The starting design is an antibody Fv that sits across a loop, the neighbouring strands and one helix of its target, the uncharacterized FAD-binding protein C1783.01 from Schizosaccharomyces pombe. All structures and binding effects here are computer predictions, not measurements.

Target sequence: YGIFAAPILDVRVLTNPGAVKRTYNLCLDISKYPLLEGKDWKIGGSFGIMPPNSDAEVLHLAHLLKIPQHELYVTKVLRTNGGRWPTIWGEDKPRCLYTSLYHIFKWCSDFISKPPTKSLIRLLAEHTLNPVEKSVLLALSDFRQDESYCRICTQSCVTLPDILEAFPSCHPPVDHLISALPQLMPRWYSISNDPSLANKRLEMAFTVQEYHSPNGQSRTGICTGFLEDLALAFLKARHDGSLANKKFTVPMFRGVQQNPFAK

Starting design: VH: EVQLVQSGAEVKKPGESLRISCKGSGYTFTEYYMHWVRQAPGQGLEWMGGISPNSGGTGYNQKFKGRVTISADKSISTAYLQWSSLKASDTAMYYCARSHDMGYEQNWFDPWGQGTLVTVSS VL: AIQLTQSPSSLSASVGDRVTITCSATQSLSYMHWYLQKPGQSPQLLIYLGSDRASGVPDRFSGSGSGTDFTLKISRVEAEDVGVYYCMQSYRYPWTFGQGTKVEIK

Here is the predicted structure of the unmutated complex.
Amino acid sequence: YGIFAAPILDVRVLTNPGAVKRTYNLCLDISKYPLLEGKDWKIGGSFGIMPPNSDAEVLHLAHLLKIPQHELYVTKVLRTNGGRWPTIWGEDKPRCLYTSLYHIFKWCSDFISKPPTKSLIRLLAEHTLNPVEKSVLLALSDFRQDESYCRICTQSCVTLPDILEAFPSCHPPVDHLISALPQLMPRWYSISNDPSLANKRLEMAFTVQEYHSPNGQSRTGICTGFLEDLALAFLKARHDGSLANKKFTVPMFRGVQQNPFAK
Amino acid sequence: EVQLVQSGAEVKKPGESLRISCKGSGYTFTEYYMHWVRQAPGQGLEWMGGISPNSGGTGYNQKFKGRVTISADKSISTAYLQWSSLKASDTAMYYCARSHDMGYEQNWFDPWGQGTLVTVSS
Amino acid sequence: AIQLTQSPSSLSASVGDRVTITCSATQSLSYMHWYLQKPGQSPQLLIYLGSDRASGVPDRFSGSGSGTDFTLKISRVEAEDVGVYYCMQSYRYPWTFGQGTKVEIK
């Protein structure tokens, strides 16, 4: 069940001219995927992709948190007290992590795809120096009423970086912040071909999930945005004749059928 | 080598129908998208719409939607722009242009056809 | 629709001059594409993906920029560079062009 870096063999643009939504087909090389118990891939089955945050988003967050760029890559010991950073399997065990802030923000922390929780906003409020900024954050985190939170954070698609930009006196301790952030979760896709008949190639289609920030900026879903960035880079490299000099991989794993008898 | 050759100039009256053509050669027609671009006399360039010759899927600039039809015949590597009822304001130079559609933001026109001048006057 | 505004709308240059044309967009973009329409001809691709020169385009042409501001430069203009220059975006449909910059050579 480990994460496999599947090479991209081909990209096809499925989007018609003038279309509002963008759709792509990816062909992945799964010939070297480690199979357990000899089970093969099946048409109509599922697989998961582990989407990382972009380097631009990680560096932007680090800037907002006042983390010097060289400190971002230093190996640190991070303690968990249980119930945080669950595995893909939902395991909530206390542990020590030996990793960098870069790796945590890149692969482990979801600070883009979901609005900050009220508990995260409360943590931010507790570390905000300006009294006006603090009072706004406390109101957003107020558990006695949801109207302001729903309207501002949920409906407007606010992210942690958006809050840090809007509240410049907010300086949370990084280790507290990491403990409060949700874990990046896989996104699931259907296999559109039969890889056993197609020489261990896996084909999948995706449509880019697009939304707008409070400032009206276009944003993409973390996984479909990641996949589109890879697809565009692949297409450019193929056009330029530089494809052989570059590697394009998708971090993925085979889905396990968990529900033989649904209700 | 890669060429787009358009049909000749047309002089029409308002209300008449017209179909102009763009034939591609020197490349695999179905691997590229075809677009139509308008240039009114003394004016700049306007994207009118495009077609995927492989799937037949089309898209139009809203300004021209319902006024023109874009189609293609992949068996003869030819794209078409068609009006059911011309107006005097349709007087312009019309270019076809090829693009890959290399995904979001990565689209440009190369090559362009030589242009078809359409004159609509009573 | 995304509007592209070119500056200047026209200019006159002597052979050997440096020419700079700007294109401003109403929305942030990653790439600008540039075309030259010589007198009596169809447009031809000059620069794509912001800075890549099309086949056969001399290295005196260069493109740069990001966000809302993009620039086409001709380091030393030649008599054959006369025509109208257009920027184009393919960020959002409908794809749009700038209004054009007419370059005349003295």

Binder residues are marked HC (heavy chain) or LC (light chain) and numbered sequentially along each chain. CDR-H3 covers the helix: HC M102 lies against target L235, K236 and H239, HC Q106 against L232, and HC W108 against H239, while HC Y104 fits among target R22, E228 and L232. HC Y33, HC G59 and LC Y93 gather around target P17 in the loop. LC R92 forms a salt bridge with target E210, close to the like charge of target R22. Each mutant is built on the best design so far, called the template, and compared with it.

The first mutant combines HC M102L, HC N107S and LC S90H. Of the old residues, only the methionine, on target L235, K236 and H239, makes steady contact. For this variant, the interface is predicted to bind better, and it becomes the template. HC L102 keeps target L235 and H239 but gives up K236, and HC H35 now meets target P17. A branched, less flexible leucine may suit this nonpolar patch of helix, although the other two replacements, still out of contact, could contribute indirectly.

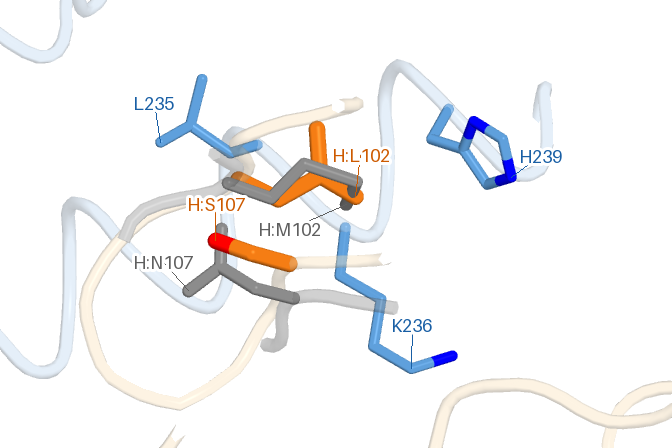
HC M102L and HC N107S are shown with target L235, K236 and H239, with old side chains in gray, new ones in orange and target residues in blue. These views use one predicted model apiece and draw its polar contacts as dashes; a bond that most other predictions lack is treated as absent in the text.

LC Q27R replaces a CDR-L1 glutamine that has no lasting contact with the target. The variant shows essentially unchanged predicted binding, so the template stays. The arginine only grazes target S218, while HC H35 and HC G59 lose their contacts with target P17. A charge at the rim with no acidic partner probably has little to offer.

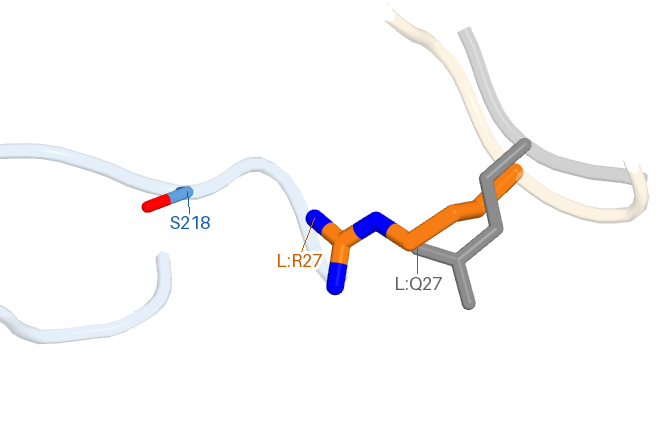
LC Q27R is shown beside target S218.

HC Y104R, HC S107N and LC R92Q come together. The tyrosine rests on target R22, E228 and L232 and makes a backbone hydrogen bond to Y24, LC R92 pairs with target E210, and HC S107 has no steady partner. Judged against the template, this variant's modelled hold is far looser, and it is set aside. No reliable pose emerges, so contacts cannot explain the loss. Altering two neighbours of target R22 at once may be responsible, but no single replacement can be blamed.

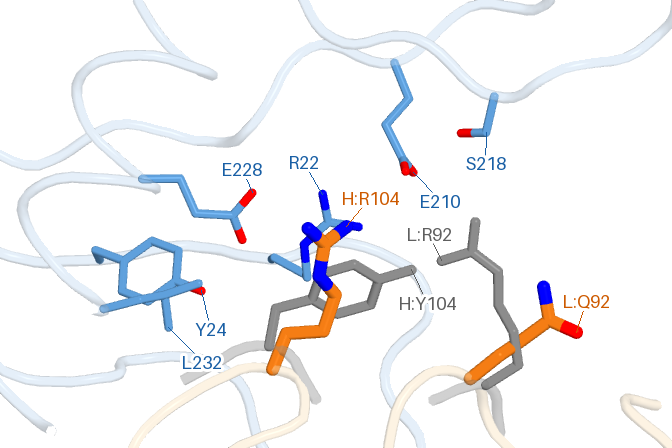
HC Y104R and LC R92Q are shown with target R22, Y24, E210, S218, E228 and L232.

Another mutant carries HC M34I, LC D52N and LC H90S. In the template, LC D52 of CDR-L2 forms a salt bridge with target K236 and lies near the like charge of D240, while the other two residues stay off the target. The interface is predicted to bind far worse, and the template is kept. The Fv cannot be placed with confidence. Losing the salt bridge is one plausible cause, and a β-branched isoleucine disturbing the support of CDR-H1 is another.

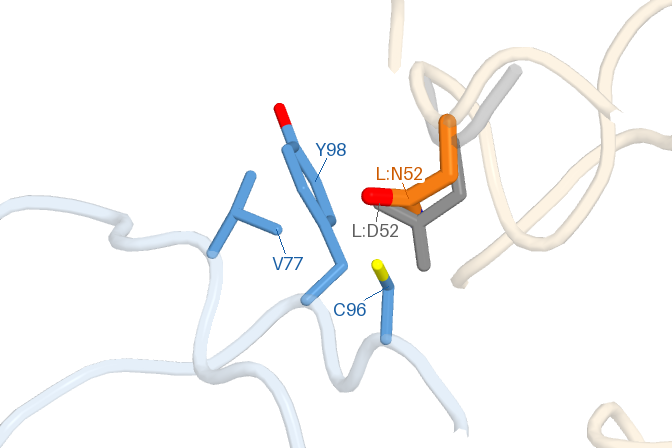
LC D52N is shown with the old binder laid onto the new pose, along with target V77, C96 and Y98.

HC H100Y changes a CDR-H3 histidine that makes no steady contact. The variant shows reduced binding in the prediction and is not carried forward. The tyrosine settles against target H239, and HC S55 gains a hydrogen bond to target N16. These gains do not explain the decline; the larger ring may strain the loop.

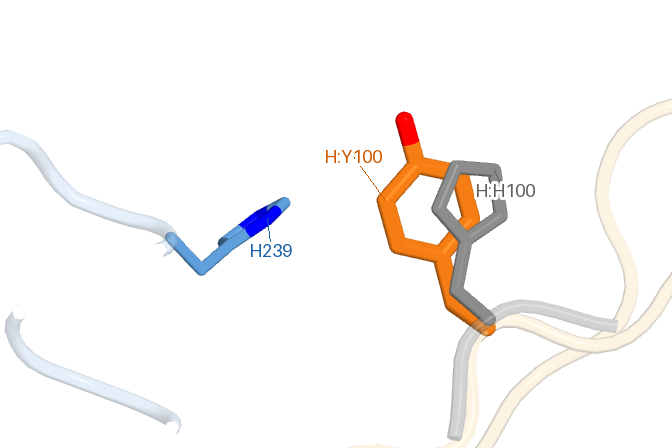
HC H100Y is shown beside target H239.

HC Y104R is next paired with LC H90S. The tyrosine lies among target R22, E228 and L232, and the histidine is out of contact. Against the template, the computed hold is neither firmer nor looser, and neither replacement is kept. HC R104 preserves the packing and the backbone bond to target Y24, and adds a salt bridge with E228. It also brings a positive charge near target R22, which may offset that gain. Elsewhere, contacts form with target V13, S218 and H239, while HC H35 and HC G59 let go of P17.

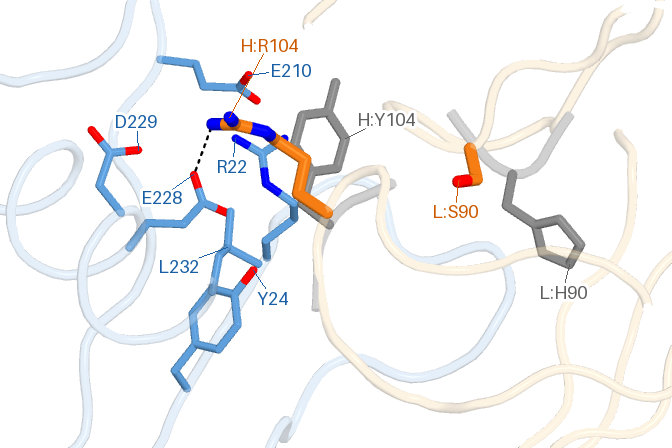
HC Y104R and LC H90S are shown with target R22, Y24, E210, E228, D229 and L232.

The next mutant joins HC D101N, HC Y104R and LC H90T. The aspartate only brushes target V13, the tyrosine occupies its site at target R22, E228 and L232, and the histidine has no partner. For this variant, the interface is expected to bind better, and all three replacements enter the template. HC N101 now rests on target V13, and HC R104 again bridges to target E228. HC H100 reaches target H239, while HC H35 leaves P17. A neutral amide probably sits beside valine more comfortably than a carboxylate does. Since the previous mutant had the arginine without a gain, the asparagine or the threonine likely matters, perhaps together with it.

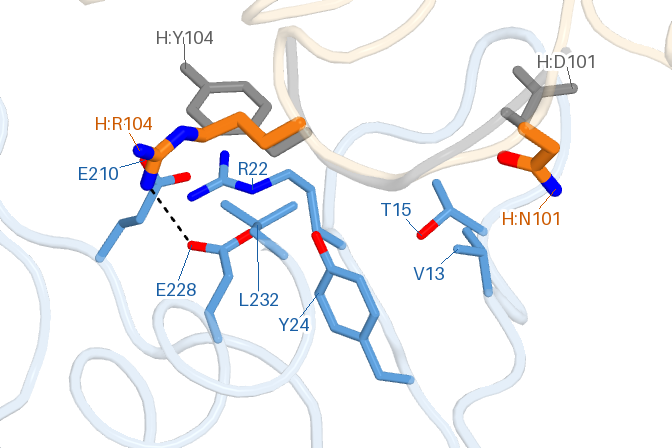
HC Y104R and HC D101N are shown with target residues including V13, R22, Y24, E228 and L232.

HC S99A, LC Q27R and LC R92Q follow. The serine makes no steady contact, the glutamine skims target S218, and the arginine pairs with target E210 near R22. The variant shows about the same predicted binding, leaving the template in place. LC Q92 drops out of contact, HC A99 makes none, and LC R27 still only skims S218. Other contacts shift, with a hydrogen bond gained to the backbone of target V13 and some packing lost at K236 and H239. Removing LC R92 takes away both an attraction and a repulsion, which may roughly cancel.

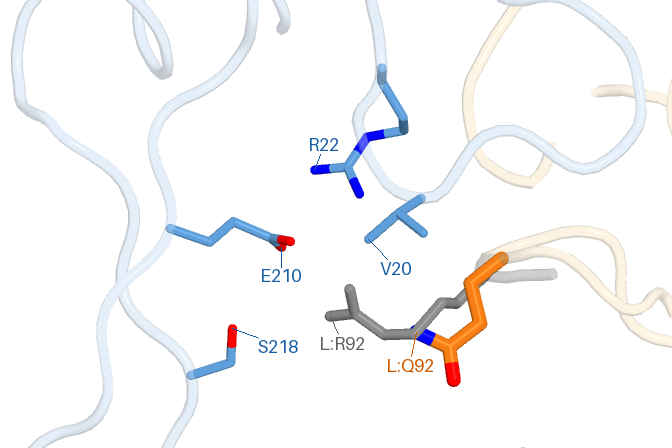
LC R92Q is shown with target V20, R22, E210 and S218.

HC Y33S removes a CDR-H1 ring that lies against target P17 and hydrogen-bonds to the backbone of T15. Judged against the template, the modelled hold is no firmer and no looser, and the tyrosine stays. The serine makes neither contact, but HC H35 comes against target P17. That substitute packing may be why a well-connected tyrosine can be spared.

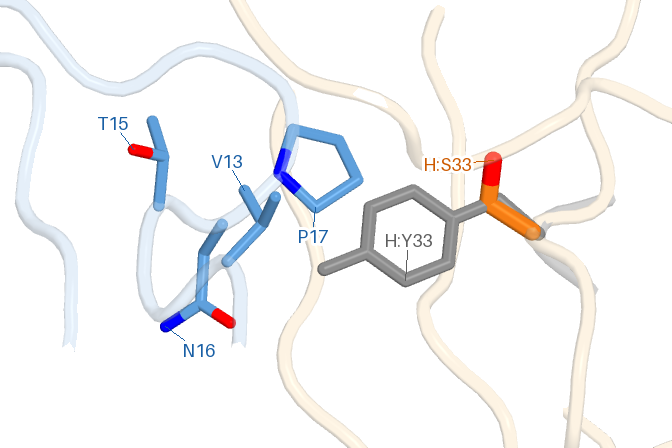
HC Y33S is shown with target V13, T15, N16 and P17.

LC Q27R and LC T90S replace a glutamine at the edge of target S218 and a CDR-L3 threonine with no target partner. For this variant, the interface is predicted to bind no differently, so the template stands. The arginine is as marginal as the glutamine, the serine touches nothing steadily, and HC H100 slips off target H239. Neither replacement appears to give the target anything new.

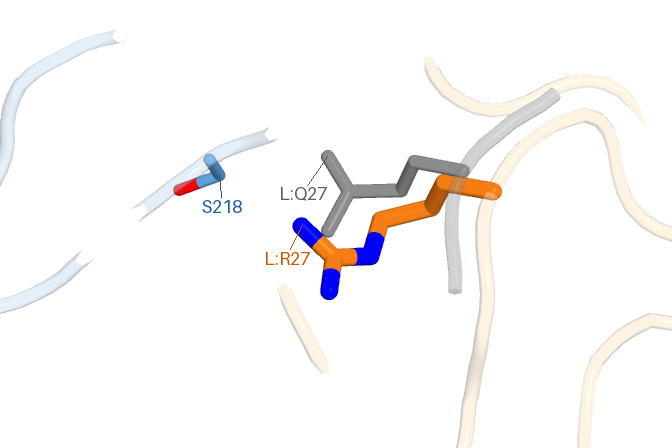
LC Q27R is shown next to target S218.

HC Q62Y, in the framework, is combined with HC S107N and LC T90S, which both restore starting residues. None of the outgoing side chains has a steady contact. The variant shows slightly improved computed binding and becomes the template. The incoming residues also stay off the target, and HC H100 loses target H239, so the contacts do not account for the small gain. An indirect effect on loop shape is possible.

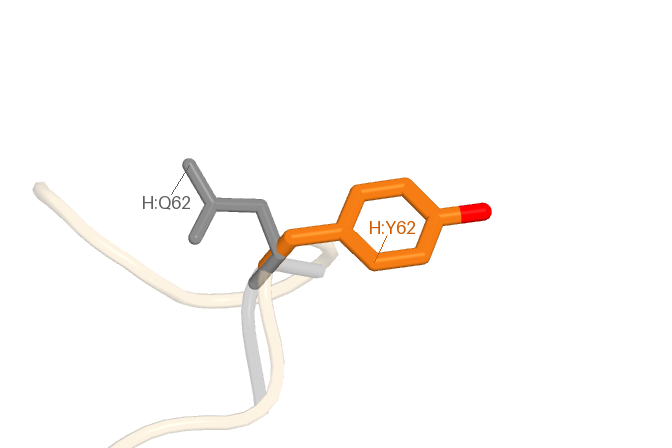
HC Q62Y is shown with no target residue near enough to be drawn.

A light-chain mutant carries LC Q27R, LC S90T and LC R92Q. Of these positions, only LC R92 engages the target, at E210 and close to R22. Relative to the template, the predicted hold is about equal, and nothing is carried forward. The salt bridge disappears and LC R27 grazes target S218. LC Y91 gains a hydrogen bond to target E210, which may partly stand in for the lost pairing.

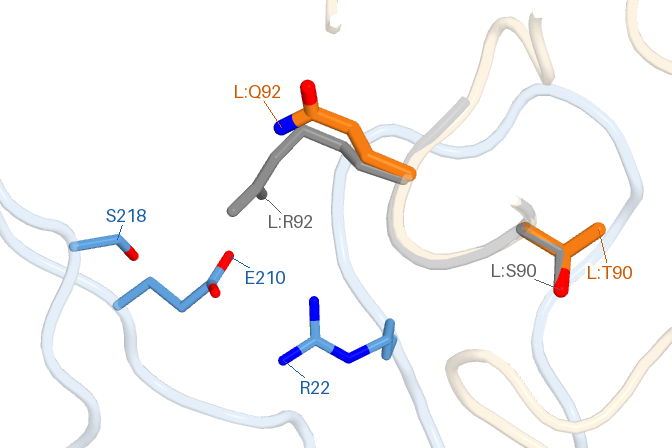
LC R92Q and LC S90T are shown with target R22, E210 and S218.

HC Y62Q, LC S28W and LC R92Q replace two residues that are out of contact and the arginine paired with target E210. For this variant, the interface is modelled to bind slightly worse, and the template is retained. The tryptophan makes only glancing contact with target Q217, LC Q92 makes none, and LC Y91 again bonds to E210. The small loss could reflect a large ring left with little to cover, the framework reversion or the missing salt bridge.

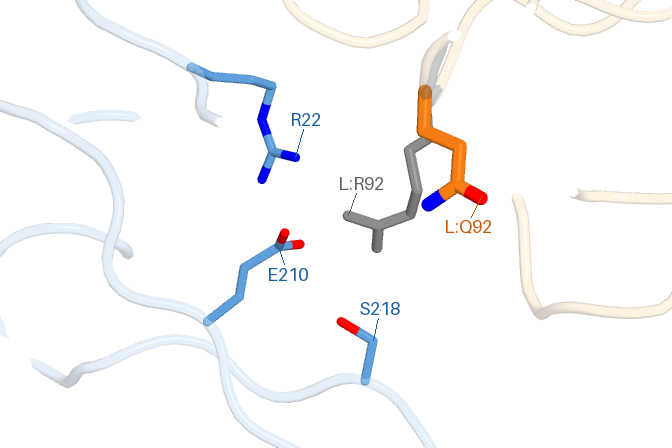
LC R92Q is shown with target R22, E210 and S218.

LC Q27R, LC S30K and LC R92Q put positive charges at two CDR-L1 positions that are out of contact, and remove the one facing target E210. The variant shows slightly reduced predicted binding and is dropped. LC R27 just reaches target S218, while LC K30 and LC Q92 find no steady partner. Charge placed in CDR-L1 seems not to replace a salt bridge, although the lysine may carry its own cost.

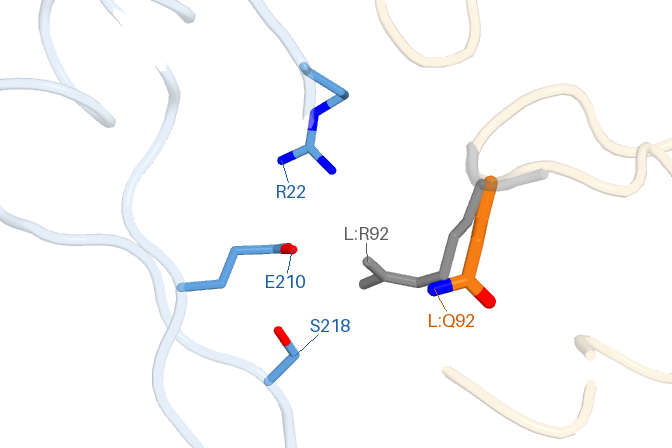
Target R22, E210 and S218 are drawn around LC R92Q.

HC Y62Q, LC A54E and LC R92Q form another mutant. The framework tyrosine and CDR-L2 alanine are off the target, and the arginine pairs with target E210. Judged against the template, the expected hold is slightly looser, so the template stays. None of the new residues makes steady contact. The lost salt bridge is the only visible change, but other mutants tolerate that loss, so HC Y62Q or LC A54E may contribute.

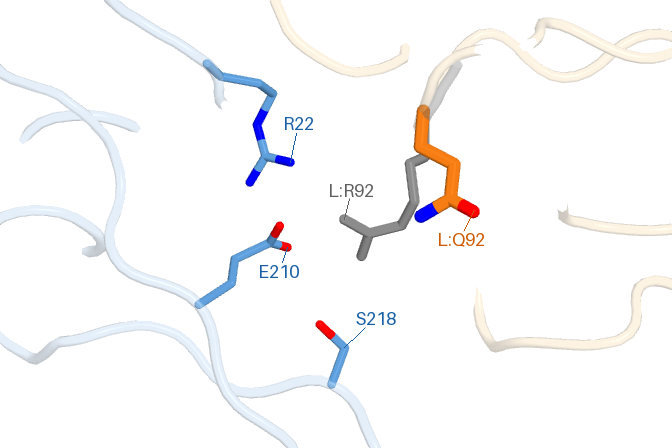
LC R92Q is shown near target R22, E210 and S218.

The best design overall is the template formed by HC Q62Y, HC S107N and LC T90S. It is predicted to bind far better than the start, with a confidently modelled interface. Its net replacements are HC Q62Y, HC D101N, HC M102L and HC Y104R, and its light chain is back to the starting sequence.

Final design: VH: EVQLVQSGAEVKKPGESLRISCKGSGYTFTEYYMHWVRQAPGQGLEWMGGISPNSGGTGYNYKFKGRVTISADKSISTAYLQWSSLKASDTAMYYCARSHNLGREQNWFDPWGQGTLVTVSS VL: AIQLTQSPSSLSASVGDRVTITCSATQSLSYMHWYLQKPGQSPQLLIYLGSDRASGVPDRFSGSGSGTDFTLKISRVEAEDVGVYYCMQSYRYPWTFGQGTKVEIK

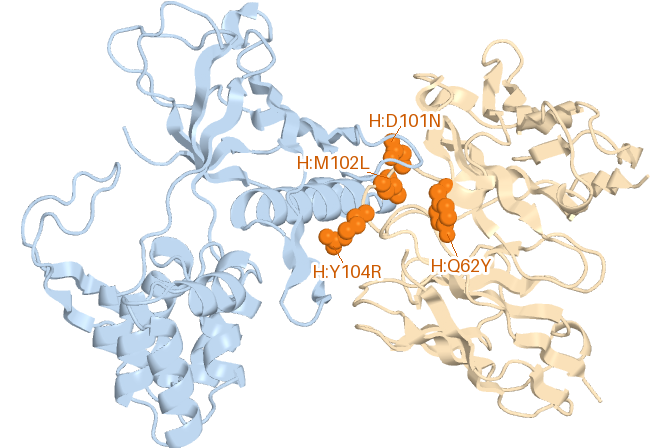
The whole final complex is shown with the target in pale blue, the binder in pale orange and the side chains that differ from the start as orange spheres.

The predictions favor a binder anchored by CDR-H3, with a neutral amide at HC 101 against target V13, leucine at HC 102 on target L235 and H239, and a long side chain at HC 104 across target R22, E228 and L232. Tyrosine and arginine both fit there, and arginine also pairs with E228. These residues arrive in combinations, so their individual shares are uncertain, as is that of HC Y62. HC Q106 and HC W108 on the helix, and the HC G59 backbone and LC Y93 ring at target P17, are present in both the starting and final interfaces but are untested. HC Y33 can shrink to serine at no clear cost. Arginine is the safer choice at LC 92, facing target E210, since glutamine is sometimes tolerated but never part of a gain.

The predictions argue against tyrosine at HC 100 and give no reason to add positive charge or bulk to CDR-L1. They most strongly disfavor the combination that changes HC Y104 and LC R92 alongside HC S107N, and the one that includes HC M34I and LC D52N.